# Editing a nanobody against a transcobalamin-like domain

The surface this nanobody covers is built mostly from strands and loops. It offers a patch of phenylalanines with a polar rim, a glycine-rich loop and a terminal methionine. The target is a transcobalamin-like C-terminal domain-containing protein from Floricoccus, possibly just one domain of it.

Target sequence: MKKKITLTLSLFLVISLVACSNKKSEPDKHKEETGKVNLTVKFDEKNTKEFKDIPINADSTVITVLREKVQVEESKGFITAIDGVKQDESANKFWLYKLNGEMANKGAGEQELKDGDKIYFELGSM

Starting nanobody: DVQLVESGGGLVQPGGSLRLSCAASESISNFLLVAWYRQGPGEQRELVAVIFWNDYKNYADSVKGRFTISRDNAKNMVYLLMSNLRPEDTAVYYCNRAREEPWGQGTQVTVSS

Here is the predicted structure of the unmutated complex.
């Protein structure tokens, strides 16, 4: 009993140090699921990824959902690449998204989500 | 529905300047982007300049160094300052959110000696 408690405390301190280092990124275990959303990312005419019934909570945004499913690169507040597929500034092509069939009104980091939302990303010509 | 209304066009001599205004019916601080387009006689509508929500700006090569896009969130206005105007800048100018229908009426800019 005492040896196990001592070893557990030592392992617990190591685990606590790891857990303390994660305090700023503590998962939202207090957040209730508020709904589910669909995400589509069209890379080109032949390559589309679809993700259905993605759980969301009150803090979920378009960018948080996107980052859960694909690799996102950002610079200066822009999504510059999704899964390695880059924007082309010289051709005025940028990663844009539609929400429920309509062109987005907000940046992906600022767009809140609700149950049933449909998110569609593609490279859009300006 | 969001309305974007263009104004500030007119007749100007080559080398002159004009400032176009784009008035929005709601807060532009939440807009993903606002862009200026232009359409010359018998031509297709082309992008001139874009300003994004984070103030990133991009320009058509034909206007770089001469035109400046800006915004004033307090006034819900987006501006296009056009300097060193040339006859080929003659067009109807439109502001829009990424080619979204419907387009406004536009504002005519005529550069003529």
């Amino acid at each position: 009993m005492k040896k196990k408690i001592t070893l557990t405390l030592s392992l617990f301190l190591v685990i606590s140090l790891v857990a303390c280092s994660n305090k700023k990124s503590e998962p939202d275990k207090h957040k209730e699921e508020t709904g589910k959303v669909n995400l589509t990312v069209k890379f080109d005419e032949k390559n589309t990824k679809e993700f259905k019934d993605i759980p969301i909570n009150a803090d979920s945004t378009v960018i948080t959902v996107l980052r859960e499913k694909v690799q996102v690169e950002e610079s200066k507040g822009f999504i510059t690449a999704i899964d390695g597929v880059k924007q082309d500034e010289s051709a005025n092509k940028f990663w844009l998204y539609k929400l429920n069939g309509e062109m987005a009104n907000k940046g992906a980091g600022e767009q809140e989500l609700k149950d049933g939302d449909k998110i569609y990303f593609e490279l859009g010509s300006m | 529905d969001v309305q974007l209304v263009e104004s500030g066009g007119g007749l100007v001599q080559p080398g002159g300047s004009l400032r176009l205004s784009c008035a929005a019916s709601e807060s532009i601080s939440n807009f993903l982007l606002v862009a200026w387009y232009r359409q010359g006689p018998g031509e297709q509508r082309e992008l001139v300049a874009v300003i994004f929500w984070n103030d990133y700006k991009n320009y058509a090569d034909s206007v770089k160094g001469r035109f400046t896009i800006s915004r004033d969130n307090a006034k819900n206005m987006v501006y296009l300052l056009m300097s060193n105007l040339r006859p080929e800048d003659t067009a109807v100018y439109y502001c829009n959110r990424a080619r979204e229908e419907p387009w406004g009426q536009g504002t005519q800019v005529t550069v003529s000696s």

All structures here are modelled, and every effect on binding is computed from them rather than measured. Numbering runs sequentially along each chain, not by an antibody scheme. Residues belong to the binder unless marked as the target's, and "the reference" is the best design so far.

## 1. V50→I

V50, in CDR2, rests against target M126. Does the slightly larger isoleucine help?

Result: The design comes out ahead in the prediction and becomes the reference. I50 keeps that contact and reaches target F94, probably filling hydrophobic space, although Y56 loses touch with the same ring.

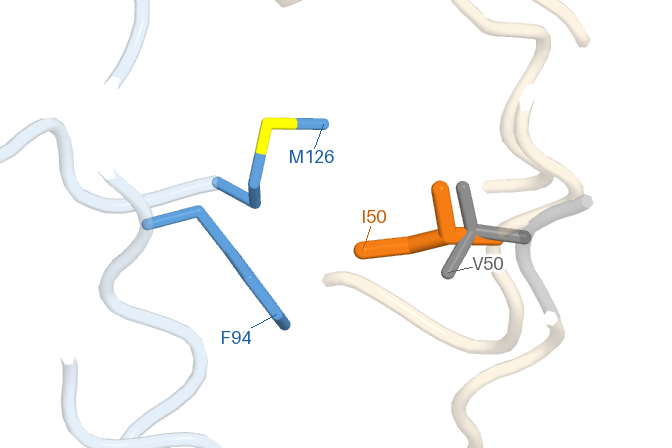
V50→I beside target F94 and M126, with the old side chain gray, the new one orange and target residues blue. These views use one predicted model apiece and draw its polar contacts as dashes; the description keeps to bonds found in a majority of the models.

## 2. L32→Q

L32, in CDR1, lies against target A104 and N105. What does a polar glutamine do here?

Result: The design scores about level with the reference, which stays. Q32 meets target L96 and Y97 and hydrogen-bonds to the latter's backbone. N54 loses its bond to target K76, perhaps offsetting the gain.

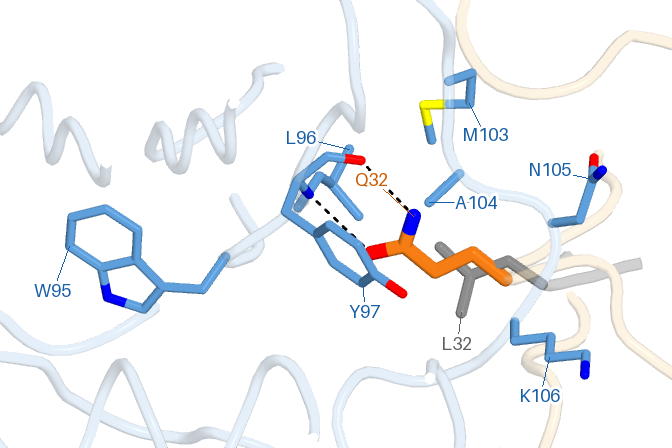
L32→Q near target L96, Y97, A104 and N105.

## 3. L33→A + Y56→P + R97→P + R99→D

L33 and R99 contact target M126, Y56 engages target F78 and E89, and R97 grazes target N105 and M126. What follows from replacing them together?

Result: The design scores far below the reference. It has no reliable modelled pose, and no single edit can be blamed, though the prolines may distort the backbone.

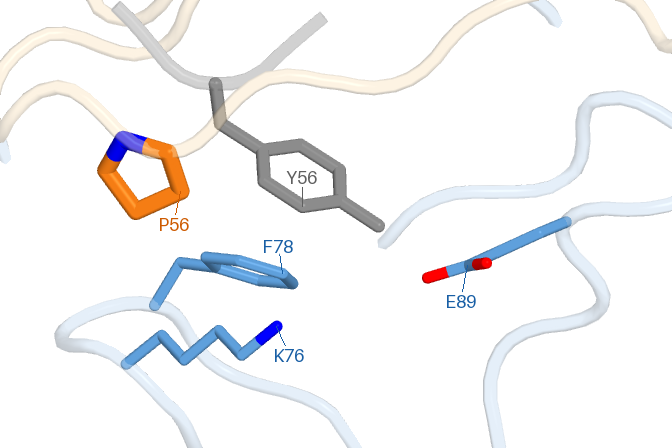
Y56→P with target K76, F78 and E89.

## 4. N58→D

N58, in CDR2, touches target F94 and hydrogen-bonds to target N92 and the backbone of target E89. How does the similarly shaped aspartate fare?

Result: This edit is predicted to diminish binding and is dropped. The pose is uncertain, but aspartate's side chain cannot donate a hydrogen bond, and target E89 may repel its charge.

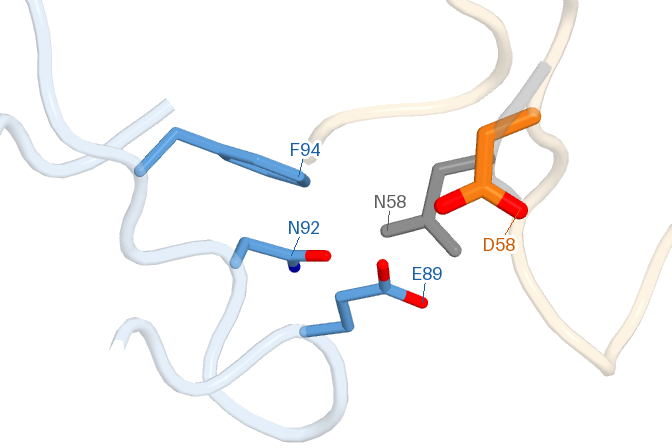
N58→D with target E89, N92 and F94.

## 5. N54→L

N54, in CDR2, hydrogen-bonds to the backbone of target K76. What happens with nonpolar leucine?

Result: The design is predicted to bind far more tightly and becomes the reference. L54 lies against target G77, while N30 and L32 gain backbone bonds to target G107 and N105, respectively. Leucine may suit the flat surface at glycine and let CDR1 settle closer.

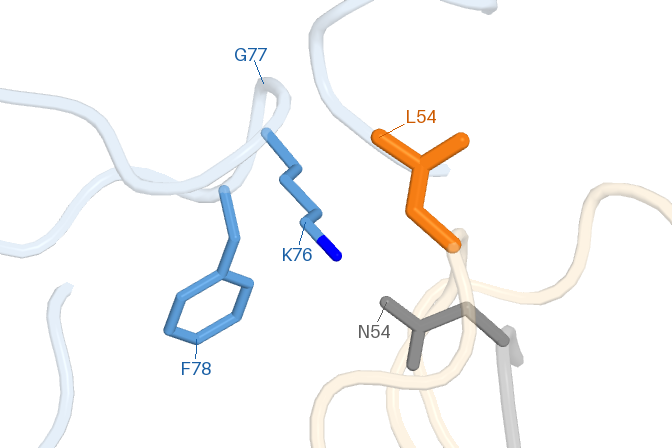
N54→L beside target K76, G77 and F78.

## 6. L33→I

L33, in CDR1, touches target M126. Does moving its branch point matter?

Result: The design comes out behind in the prediction. I33 adds contact with target L96, but N30 and L32 lose their backbone bonds to the target. Branching nearer the main chain may shift the loop, and leucine stays.

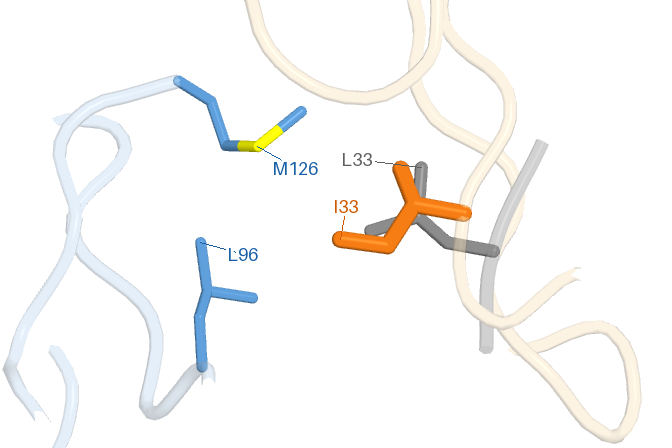
L33→I with target L96 and M126.

## 7. N58→L

N58 sits against target E89 and F94, bonding to the former's backbone and to target N92. Does leucine suit this spot?

Result: Predicted binding is far weaker, so N58 remains. L58 preserves the packing but loses the hydrogen bonds, suggesting that the amide matters more than its shape.

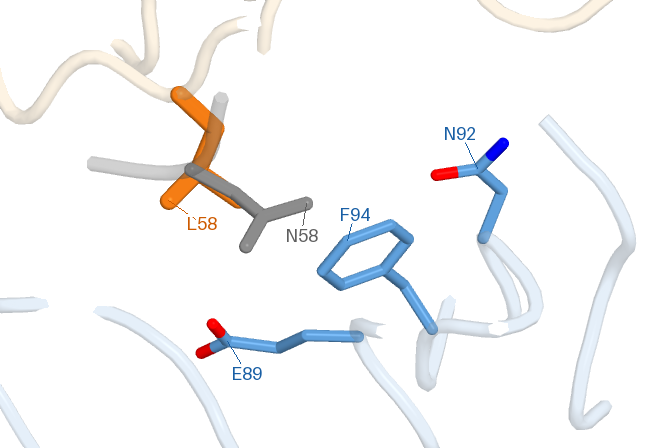
N58→L among target E89, N92 and F94.

## 8. Y56→H

Y56, in CDR2, leans on target F78 and hydrogen-bonds to target Q87 and E89. How does a smaller polar ring compare?

Result: It scores far below the reference. H56 still meets target F78 but is probably too short to reach the polar partners. N30 also loses its contacts with target G107 and E110.

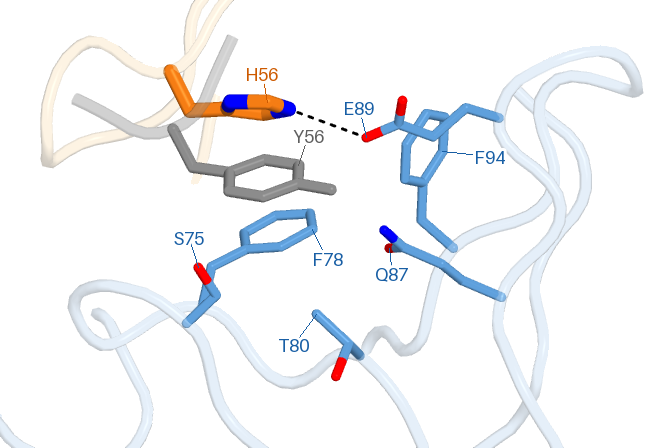
Y56→H near target F78, Q87 and E89.

## 9. L32→Q

With L54 in place, L32 touches target K106 and shares a backbone bond with target N105. What does glutamine do in this setting?

Result: The edit is predicted to boost binding and joins the reference. Q32 keeps the backbone bond, packs against target L96 and Y97, and bonds to the backbones of target Y97 and A104. This design differs from design 2 only at position 54, so L54 apparently allows a pose in which glutamine pays off.

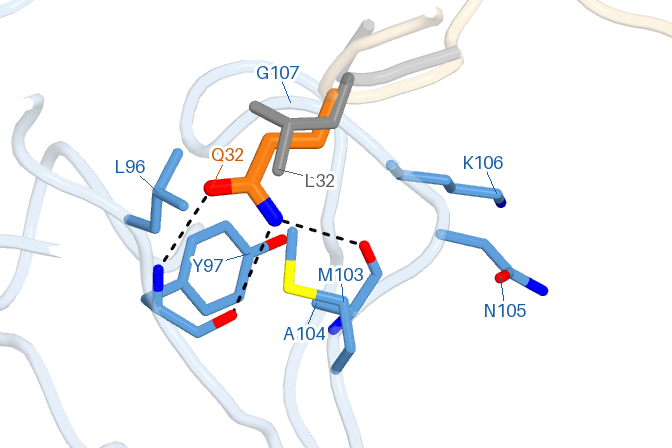
L32→Q with target L96, Y97, A104 and N105.

## 10. L33→S + I50→V + R97→Q + A98→W

L33 touches target L96, M103 and M126, and I50 touches target F94 and M126. In CDR3, R97 bonds to target N105 and A98 meets target M126. What comes of redistributing their bulk?

Result: The design scores above the reference and replaces it. W98 spreads across target M103, A104 and M126, while S33 and Q97 only brush the target and V50 gives up target F94. Tryptophan may fill room left by the smaller residue 33, but no edit's contribution is isolated.

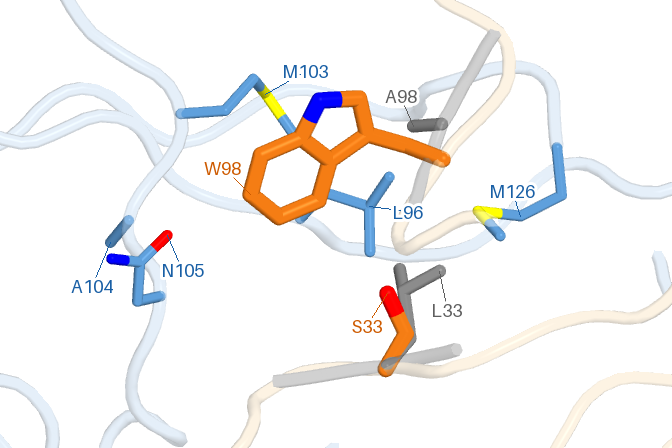
A98→W + L33→S near target L96, M103, A104 and M126.

## 11. F52→Y

F52, in CDR2, nestles among target F78, F94 and M126. What does an added hydroxyl do?

Result: The design falls far behind the reference in the prediction. No dependable pose emerges, but burying a polar group among these hydrophobic side chains is plausibly costly.

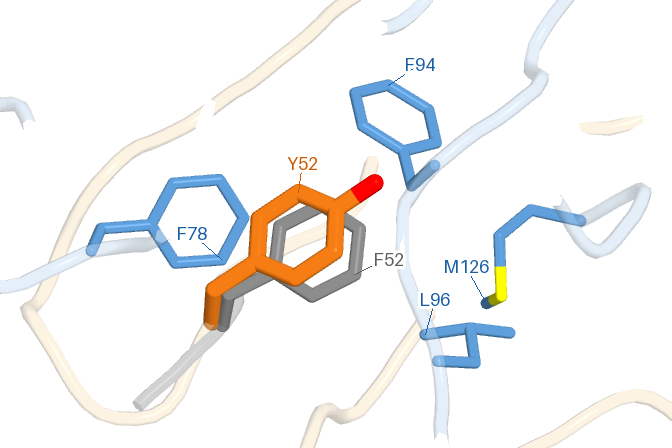
F52→Y laid onto the earlier design's pose, with target F78, F94, L96 and M126.

## 12. F31→H

F31, in CDR1, only skims target N105, K106 and G107. Is histidine a better match?

Result: The design is predicted to bind far more weakly and is set aside. Its placement is uncertain, and the faint contacts of F31 do not explain the drop.

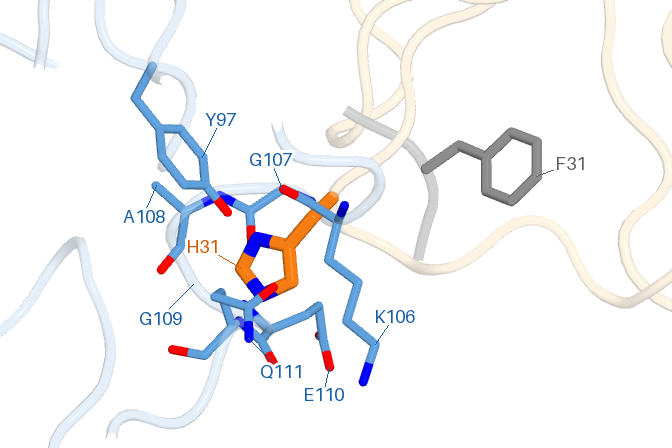
F31→H laid onto the earlier design's pose, near target K106, G107 and E110.

## 13. Y56→F

Y56 still rests on target F78 and bonds to target Q87 and E89. What if only its hydroxyl is removed?

Result: The design scores below the reference. F56 contacts target F78 and F94, but the added packing apparently cannot repay the lost hydrogen bonds.

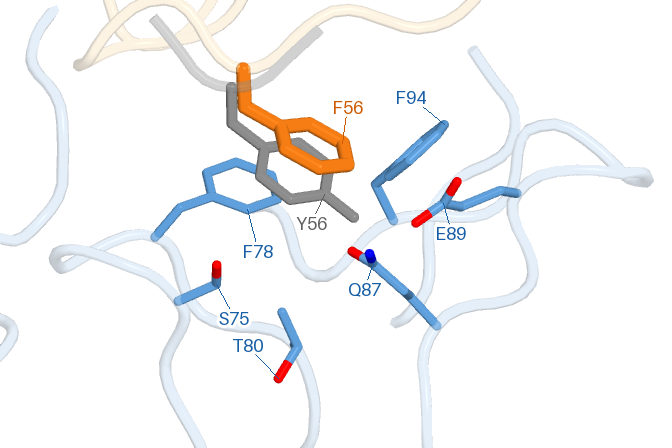
Y56→F with target F78, Q87, E89 and F94.

## 14. F31→S

F31 is a large residue in light contact with target N105 through G107. How does little serine fare?

Result: The edit is predicted to diminish binding sharply, so F31 stays. As with histidine, no pose can be trusted. Phenylalanine may support the shape of CDR1, a role that target contacts would not reveal.

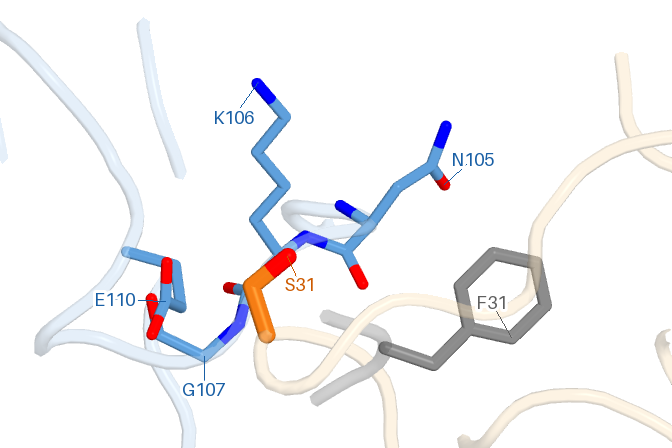
F31→S laid onto the earlier design's pose, beside target N105, K106, G107 and E110.

## 15. Q32→W

Q32 packs against target L96 and Y97, and its side chain bonds to the backbones of target Y97 and A104. What does a broad aromatic ring offer?

Result: The design comes out far behind the reference in the prediction. W32 extends its packing to target K106, G107 and A108 but loses the side-chain bonds. Those backbone groups probably need a polar partner, and the ring may crowd the loop.

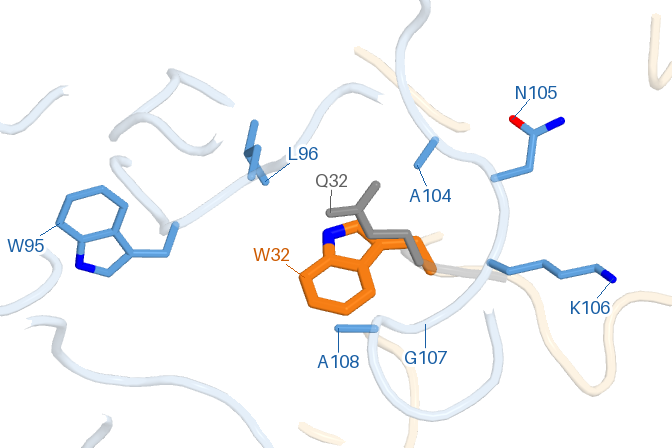
Q32→W near target L96, K106, G107 and A108.

## 16. Q32→L + L54→N + Q97→R + W98→A

Q32 bonds to target Y97, A104 and N105, L54 covers target G77, Q97 grazes target N105 and M126, and W98 spans target M103, A104 and M126. What if these positions revert while S33 stays?

Result: The design scores far below the reference. L32 loses the hydrogen bonds, A98 reaches only target M126, and N54 bonds to target K76 again. S33, the only remaining change from the start, seems unable to sustain the gains alone.

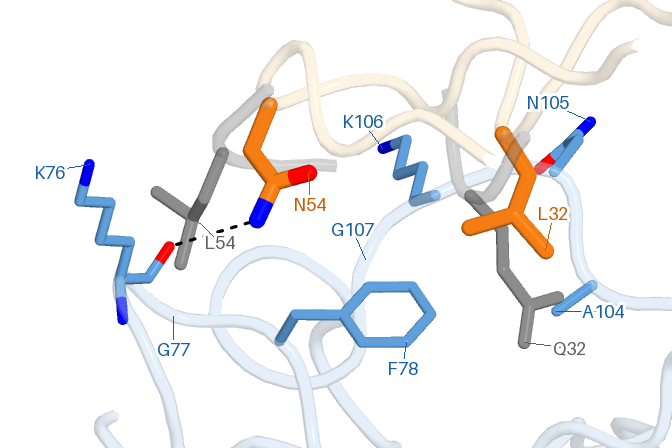
Q32→L + L54→N with target K76, G77, A104 and N105.

## The best design

Design 10 is the best overall and is predicted to bind far more tightly than the start. It carries L32→Q + L33→S + N54→L + R97→Q + A98→W, with position 50 back at valine, and its interface is modelled with confidence.

Final sequence: DVQLVESGGGLVQPGGSLRLSCAASESISNFQSVAWYRQGPGEQRELVAVIFWLDYKNYADSVKGRFTISRDNAKNMVYLLMSNLRPEDTAVYYCNQWREEPWGQGTQVTVSS

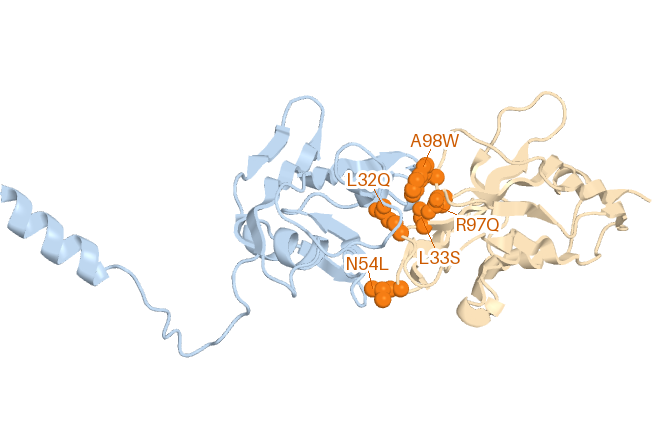
The whole final complex, with the target pale blue, the binder pale orange and side chains that differ from the start as orange spheres.

## What this target wants

The predictions favor a hydrophobic center, with F52 against target F78, F94 and M126, and leucine at 54 over target G77. Y37, L47 and V50 also gather around target M126. W98 extends the packing to target M103, though it is favored only as part of a combination that includes small S33.

Around that center, they favor well-placed hydrogen bonds: glutamine at 32 for the backbones of target Y97 and A104 (given L54), tyrosine at 56 for target Q87 and E89, and asparagine at 58 for target E89 and N92.

They argue against trading those polar groups for more packing, shortening 56 to histidine, placing aspartate at 58 or adding a hydroxyl at 52. Isoleucine at 33 is also disfavored, as are polar replacements for F31, however little that ring touches the target.